# Side-chain changes in a minibinder against adenosylmethionine decarboxylase

The binder covered a mostly helical surface of adenosylmethionine decarboxylase, where phenylalanines, alanines and a threonine lay among charged side chains. All structures and binding outcomes described here were predicted computationally, and none was measured.

Target sequence: MDDRGYHTIWDITGASSKLLSNDSKLHRFFLTALQASGFNIISDMIHKFSSGGEGVTGIFLLSESHLSYHTYPEREYISIDVYTCGKNNDLINDRILGFFGADVQVNKRTLLRGSAIADRLGGEHAVAR

Starting binder, 85 residues: GPDFERVVEYFKDDPEKAQDIAQEIAKEVGDKNKELAAAAFGVFGFLFEPNEGSRAEAQKALRRAKAAHPEYADAIEKLIELVSQ

Backbone model:
Amino acid sequence: MDDRGYHTIWDITGASSKLLSNDSKLHRFFLTALQASGFNIISDMIHKFSSGGEGVTGIFLLSESHLSYHTYPEREYISIDVYTCGKNNDLINDRILGFFGADVQVNKRTLLRGSAIADRLGGEHAVAR
Amino acid sequence: GPDFERVVEYFKDDPEKAQDIAQEIAKEVGDKNKELAAAAFGVFGFLFEPNEGSRAEAQKALRRAKAAHPEYADAIEKLIELVSQ
Repeated sequence: MDDRGYHTIWDITGASSKLLSNDSKLHRFFLTALQASGFNIISDMIHKFSSGGEGVTGIFLLSESHLSYHTYPEREYISIDVYTCGKNNDLINDRILGFFGADVQVNKRTLLRGSAIADRLGGEHAVAR
Repeated sequence: GPDFERVVEYFKDDPEKAQDIAQEIAKEVGDKNKELAAAAFGVFGFLFEPNEGSRAEAQKALRRAKAAHPEYADAIEKLIELVSQ
């Protein structure tokens, strides 16, 4: 069957350090955004680190995909991975953009995944961006 | 169906409950109706983290939902007023 996926990689800088260290608030946001986007959540995990800048790592296992995030409050930075099977992850991506407000810098890239894509790329070091 | 009137009811008096109801509407609707899901999620987002960005997103989503769904227009208009205060 079709094994294509869309892997959207987010780098966001300028986000509030207070928000980025708030594990319960971050996790509730992503949970709600996924549910509002029609995803079926199988399970999730969250961990707040006591060392460094009190960063948070969260991950959601979805029926055919995943979402994960890592925060670095000391750098005002969060990385987000959204991997979805099929062609439409625009809803979850729009909700992520709307949540972080107007003053952040956003870098977003979407990579196509799948066996036919991998065969066409041919090498081990295709540029990932 | 989605109970936007209950979000209105609790918006000022119990914002945490209004958040929970908006979250439940967003989950219930999901991707079945994108305008209503966006409106519910927008109200949730504003109540959850109030700022100019989340206010603007809520207003935009609510106005689109009002135009698309006259059966919810009264509740949605009340939500637009509440979010805009």

In the starting model, binder helix 3 laid F41 against target F29, T32, A33, A36 and R95, F44 against target T32, and F48 against target K25, R28, F29 and F99. Helix 2 ran alongside, and binder D20 and E49 formed salt bridges with target R28 and K25, respectively. Each candidate was made from, and compared with, the current lead, initially this starting design. All changes were to the binder.

## Helix 3 and the centre of the interface

The first candidate combined A38W with F44S and was far less likely to bind, by the model. Binder A38 had grazed target R95, and binder F44 had rested on target T32. No reliable complex emerged afterwards. Crowding by tryptophan or loss of the phenyl ring could each have been responsible, and neither change was kept.

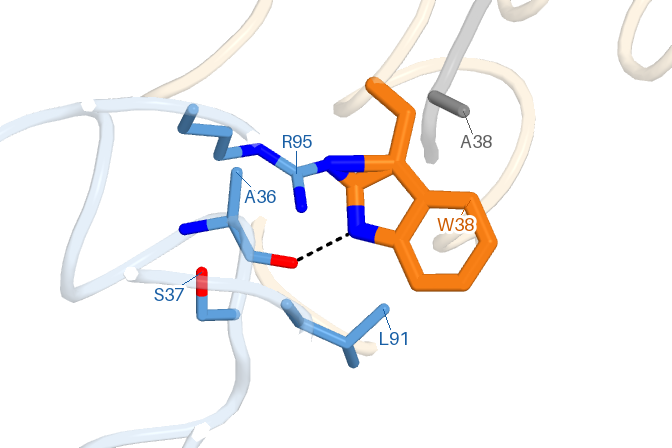
Binder change A38W near target A36, S37, L91 and R95, with the old side chain in gray, the new one in orange and target residues in blue. Throughout, dashed lines are the polar contacts of just the one model drawn; the text counts only contacts that most of the models share.

G45L left predicted binding essentially unchanged. The glycine had made no persistent contact, whereas leucine reached target F99. Binder Q19 also met target R28, while binder E57 left target G98. The added nonpolar contact apparently brought no net benefit, and the starting design remained the current lead.

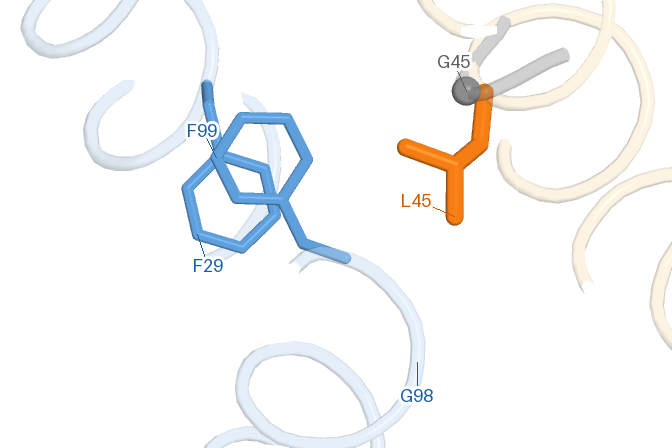
Binder change G45L with target F29, G98 and F99.

A37V was predicted to weaken binding greatly and was discarded. The alanine had only brushed target A36 and R95, yet with valine the binder could not be placed with confidence. A lightly touching alanine may mark a tight space, with little room for a branched side chain.

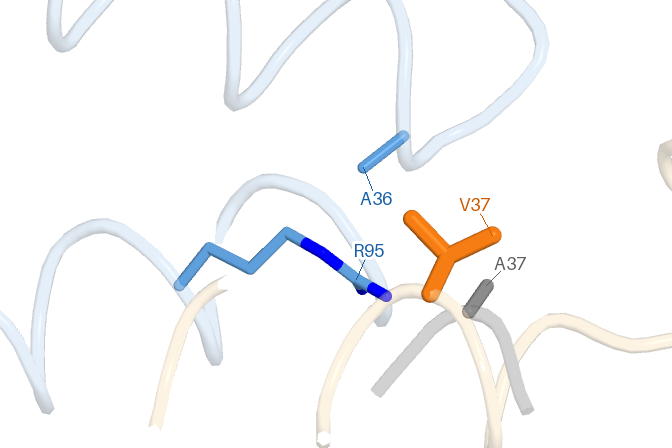
Binder change A37V, laid onto the earlier design's pose, with target A36 and R95.

## The rim of the interface

Together, K34E and E57Y were predicted to strengthen binding greatly. Binder K34 had lacked a steady partner, but E34 lay against target L91. In helix 4, binder E57 had rested on target G98, whereas Y57 covered target D94, R95 and G98 and hydrogen-bonded to D94. Binder F48 lost contact with target F99. The broad ring and the charge reversal near an arginine were both plausible contributors, though their effects were not separated. This candidate became the current lead.

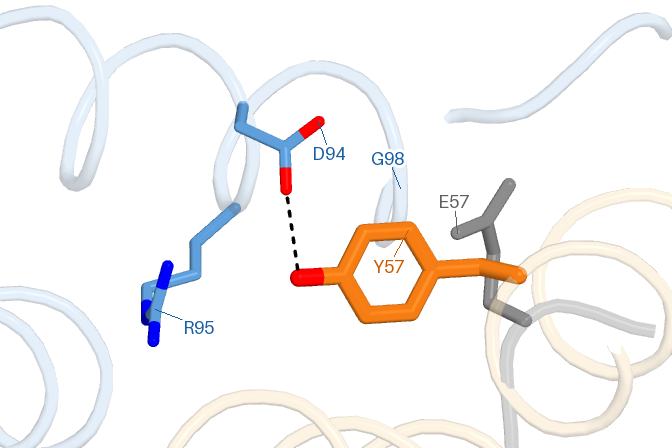
Binder change E57Y with target D94, R95 and G98.

The loop change D31G made binding more likely, by the model, and was carried forward. The aspartate had touched target G38 and formed a salt bridge with target K87, while glycine only skimmed target A36, S37 and G38. Elsewhere, binder E34 gained a salt bridge with target R95, binder S54 made a backbone hydrogen bond with target G98, and binder Y57 shifted its hydrogen bond from target D94 to R95. A more flexible loop may have let the neighbouring helices settle.

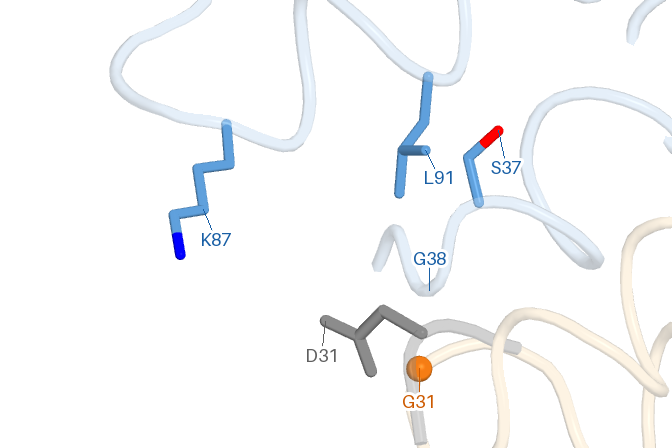
Binder change D31G with target S37, G38, K87 and L91.

The combination of Q23T, G45L and S54T was predicted to strengthen binding and became the current lead. Binder T23 stayed against target T32 but lacked the glutamine's hydrogen bonds to target R28 and T32, and binder Q19 now bonded to R28. Binder L45 nestled against target F29, G98 and F99, while binder T54 lost the serine's backbone bond to G98. The hydrogen bond from binder Y57 returned to target D94. Because G45L alone had been neutral earlier, the gain could not be assigned to the leucine.

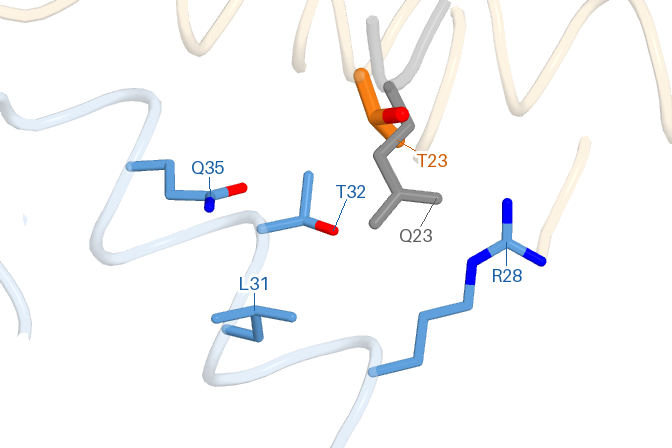
Binder change Q23T with target R28, L31, T32 and Q35.

With T23Q, G30K and E49Q, modelled binding was much weaker, and the current lead was retained. Binder Q23 recovered its hydrogen bonds to target R28 and T32 as binder Q19 lost its own to R28. Binder K30 leaned on target G38, which the glycine had only grazed. Binder Q49 exchanged the salt bridge with target K25 for simple contact and bonded to the backbone of target F99. Losing that charge pair or the loop glycine may have outweighed the new hydrogen bonds.

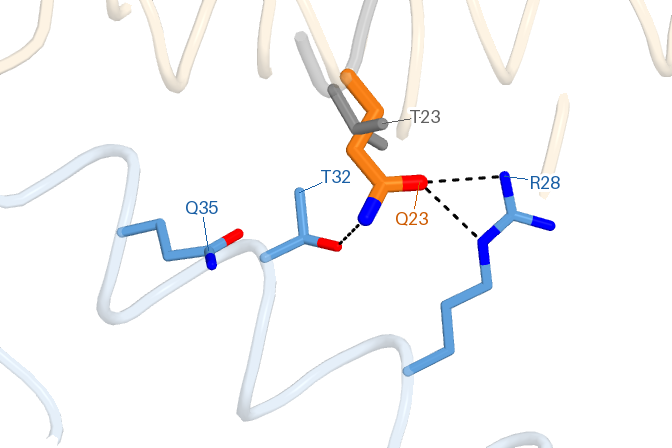
Binder change T23Q with target R28, T32 and Q35.

## Helix 3 and the contacts around target R28

A37I made the binder far less likely to bind, by the model, and was not kept. Isoleucine pressed on target A36, which alanine had scarcely reached, but binder T23 lost target T32 and binder F44 lost target R28. As with valine, the result suggested that extra bulk here disturbed the seating of the helices.

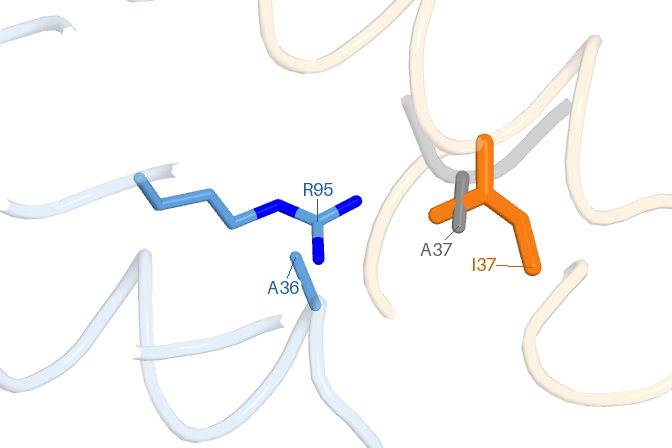
Binder change A37I with target A36 and R95.

Pairing D20Y with F48L was predicted to weaken binding sharply, so the current lead stood. Binder Y20 found no stable partner to replace the salt bridge with target R28, whereas binder L48 kept the phenylalanine's partners. Farther away, binder E34 lost target L91 and R95, and binder F41 lost target F29. The local contacts pointed more toward the tyrosine, although it was not tested alone.

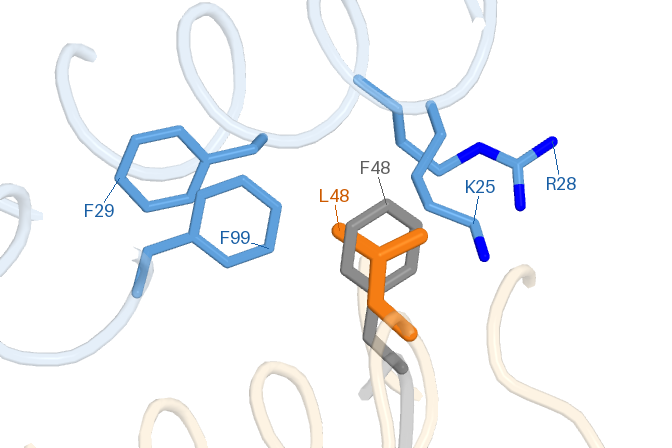
Binder change F48L with target K25, R28, F29 and F99.

A candidate carrying D20E, L45V and F48Y was about as likely to bind as the current lead, by the model, and did not replace it. Binder E20 only brushed target R28, so the salt bridge seemed dispensable in this setting. Binder V45 retained target F99 but not F29 or G98. Binder Y48 left target F99 and added a hydrogen bond to the backbone of target K25, which may have offset the losses.

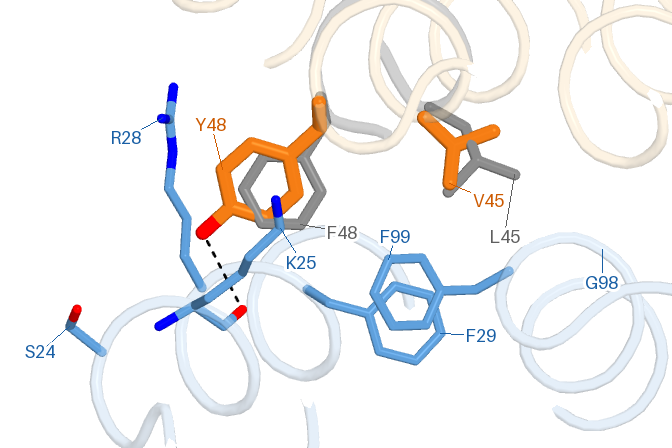
Binder changes F48Y and L45V with target S24, K25, R28, F29, G98 and F99.

Q19L with F48L had no appreciable effect on predicted binding, and neither was adopted. Binder L19 lay against target R28 in place of the glutamine's hydrogen bond. Binder L48 held target K25 and F29 but released R28 and F99, while binder F44 reached target F29 and binder T23 bonded to target T32. Leucine could evidently serve at position 48, adding to the suspicion that D20Y had caused the earlier loss.

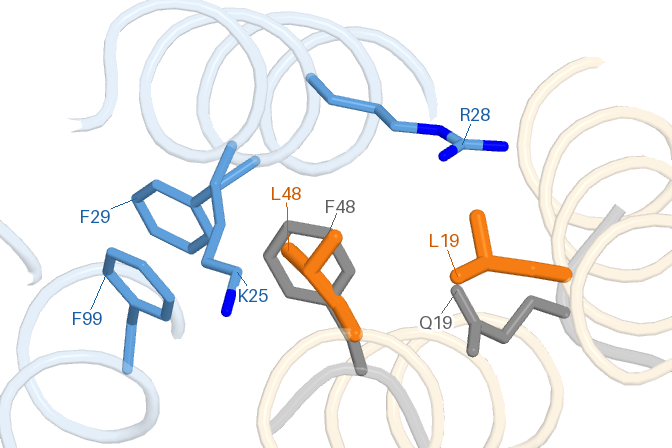
Binder changes F48L and Q19L with target K25, R28, F29 and F99.

## The face opposite target T32, A36 and R95

Introducing A38I, F41Q and F44N was predicted to weaken binding severely, and the changes were dropped. Binder F41 had spanned the patch around target F29, A33 and A36, and binder F44 had lain on target R28 and T32. The candidate gave no dependable bound arrangement. Polar amides would probably cover this surface poorly, and isoleucine may also have crowded target R95.

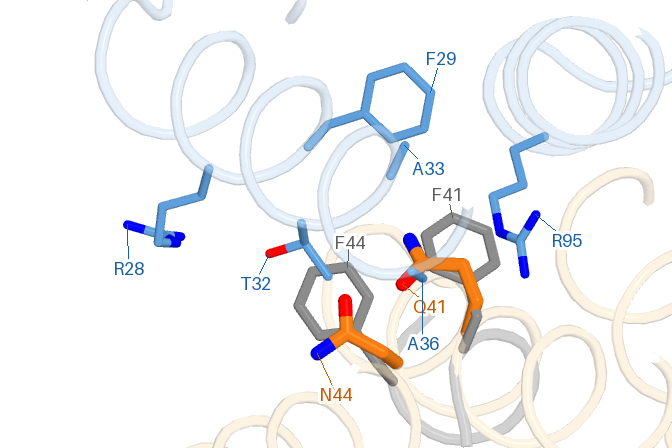
Binder changes F41Q and F44N with target R28, F29, T32, A33, A36 and R95.

The candidate with D20N, A38L and F44I was much less likely to bind, by the model, and was set aside. It removed the charge facing target R28, enlarged the residue beside target R95 and replaced the flat ring on target T32 with a branched chain. Its position on the target was too uncertain for contacts to show which change mattered.

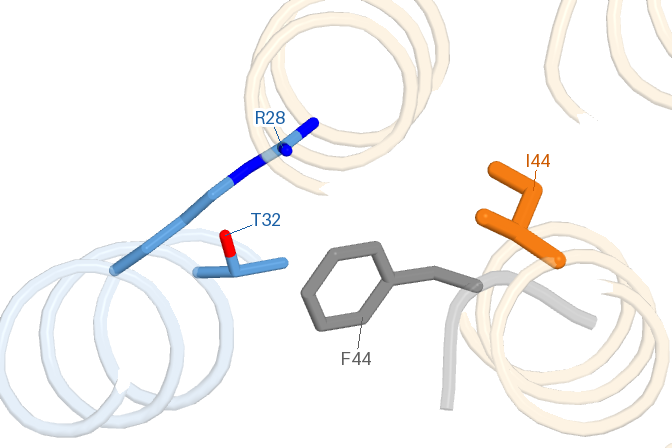
Binder change F44I, laid onto the earlier design's pose, with target R28 and T32.

T23I, E34Q and F48Y together produced a large predicted weakening and were not retained. Binder I23 still met target T32. Binder Q34 still met target L91 but lost the salt bridge with target R95, and binder Y48 bonded to the backbone of target K25 while leaving target F29 and F99. Binder Q19 and F44 also lost their contacts with target R28. Since F48Y had been tolerated in another combination, the missing charge at position 34 was a reasonable but unproven explanation.

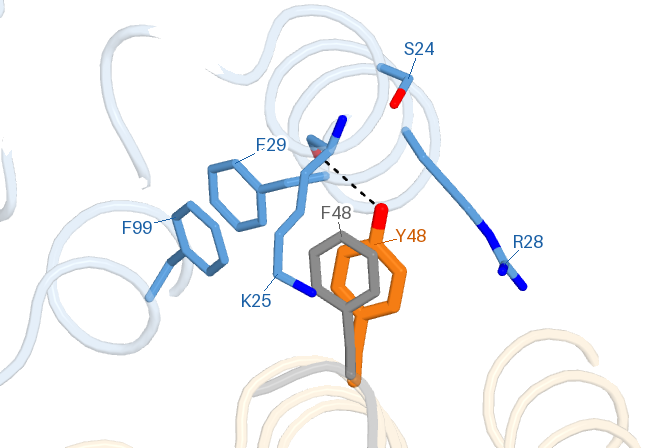
Binder change F48Y with target S24, K25, R28, F29 and F99.

Combining A37L, F44M and Y57F made binding far less likely, by the model, leaving the current lead in place. No trustworthy complex was obtained. Phenylalanine lacked the hydroxyl that had bonded to target D94, and methionine replaced the ring lying on target R28 and T32. The valine and isoleucine results suggested that enlarging binder A37 might alone have been enough.

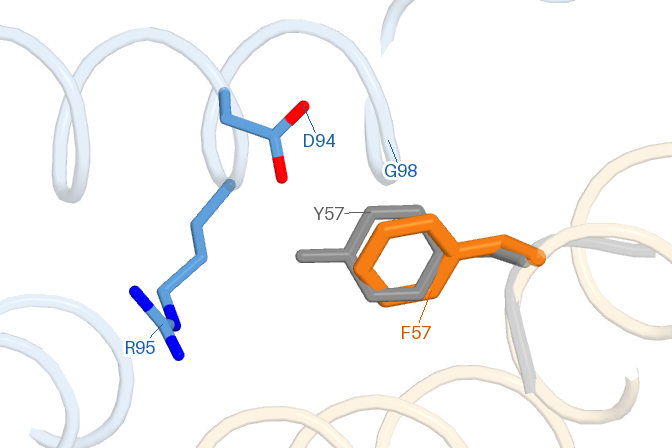
Binder change Y57F, laid onto the earlier design's pose, with target D94, R95 and G98.

A38M was predicted to weaken binding and was not kept. Alanine had grazed target R95, and the longer methionine made only glancing contact with target L91, D94 and R95. Although the backbone of binder A37 gained a hydrogen bond to R95, binder E34 lost its salt bridge there and binder A26 left target A36. The added length seemed to displace its neighbours without finding a pocket.

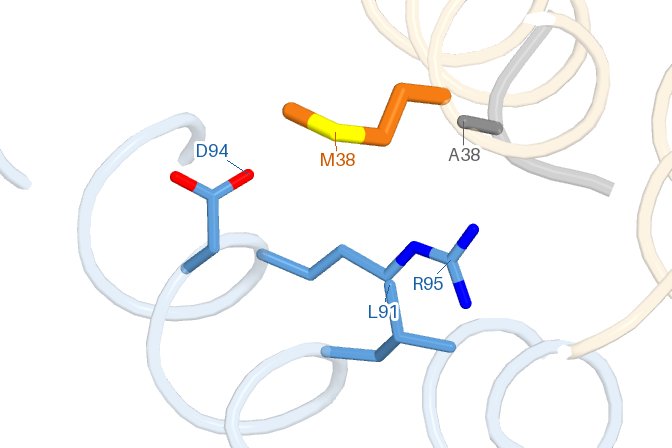
Binder change A38M with target L91, D94 and R95.

With A38D, the candidate was less likely to bind, by the model, and the current lead stood. Aspartate formed its own salt bridge with target R95, but binder E34 lost that pairing and binder Y57 lost its hydrogen bond to target D94. The new acid apparently competed for an arginine that already had a partner.

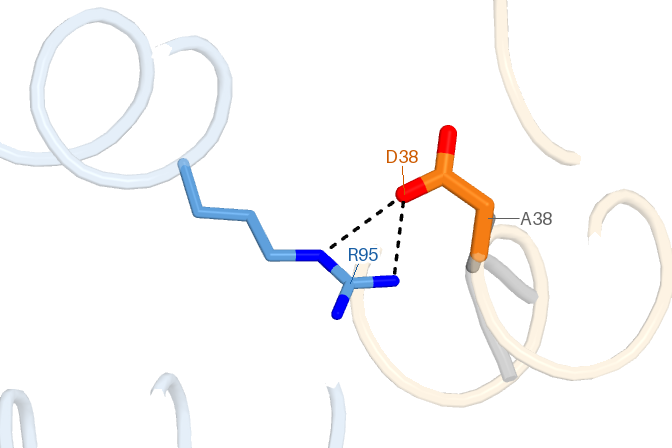
Binder change A38D with target R95.

Q19W, A26L and F41L were together predicted to weaken binding greatly and were discarded. Previously, binder Q19 had bonded to target R28, binder A26 had sat against target A36, and binder F41 had covered the central patch. The candidate could not be reliably positioned. Added bulk on helix 2 or reduced coverage by L41 could each have contributed.

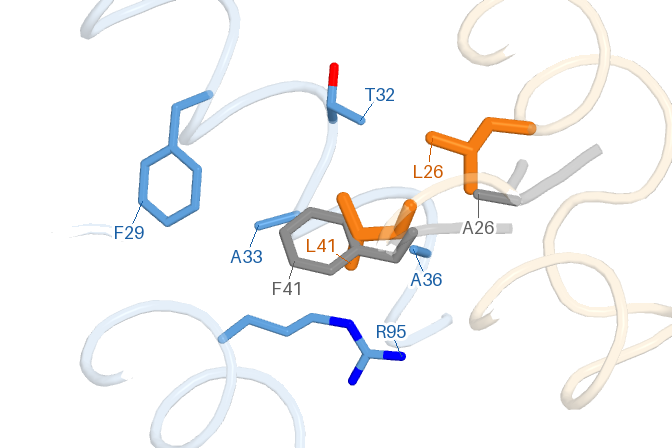
Binder changes F41L and A26L with target F29, T32, A33, A36 and R95.

## The interface as a whole

The best design carried Q23T, D31G, K34E, G45L, S54T and E57Y, and was far more likely to bind than the starting design, by the model.

Its sequence was: GPDFERVVEYFKDDPEKAQDIATEIAKEVGGKNEELAAAAFGVFLFLFEPNEGTRAYAQKALRRAKAAHPEYADAIEKLIELVSQ

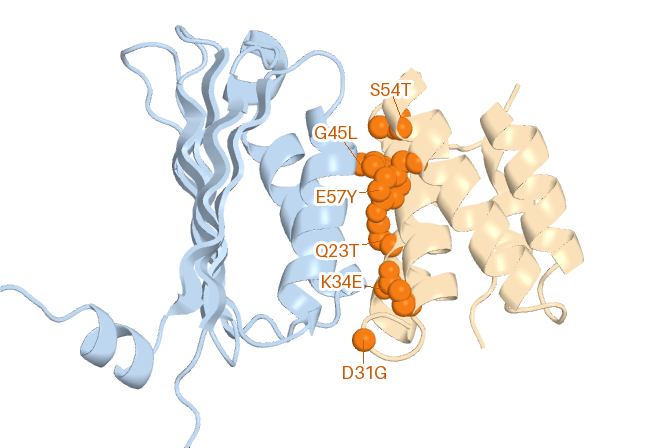
The whole final complex, with the target in pale blue, the binder in pale orange and side chains that differ from the start as orange spheres.

The predictions favored a nonpolar centre, with binder F41 over target F29, T32, A33 and A36 and binder F44 on target R28 and T32. Every candidate that replaced either ring lost its reliable placement, although each also carried other changes. Binder positions 45 and 48, near target F29 and F99, were more permissive. In suitable combinations, the former accepted leucine or valine, and the latter phenylalanine, tyrosine or leucine.

At the rim, the favored arrangement placed binder E34 by target L91 and R95, binder Y57 by target D94 and G98, and a glycine at binder position 31. It also kept binder T23 on target T32 and the binder acids D20 and E49 opposite target R28 and K25, though none of these three was tested alone.

The predictions argued against enlarging binder A37, putting bulk or a competing acid at binder position 38, and making the central rings polar. Alanine was favored at both 37 and 38, probably because it left room for the surrounding side chains to reach the target.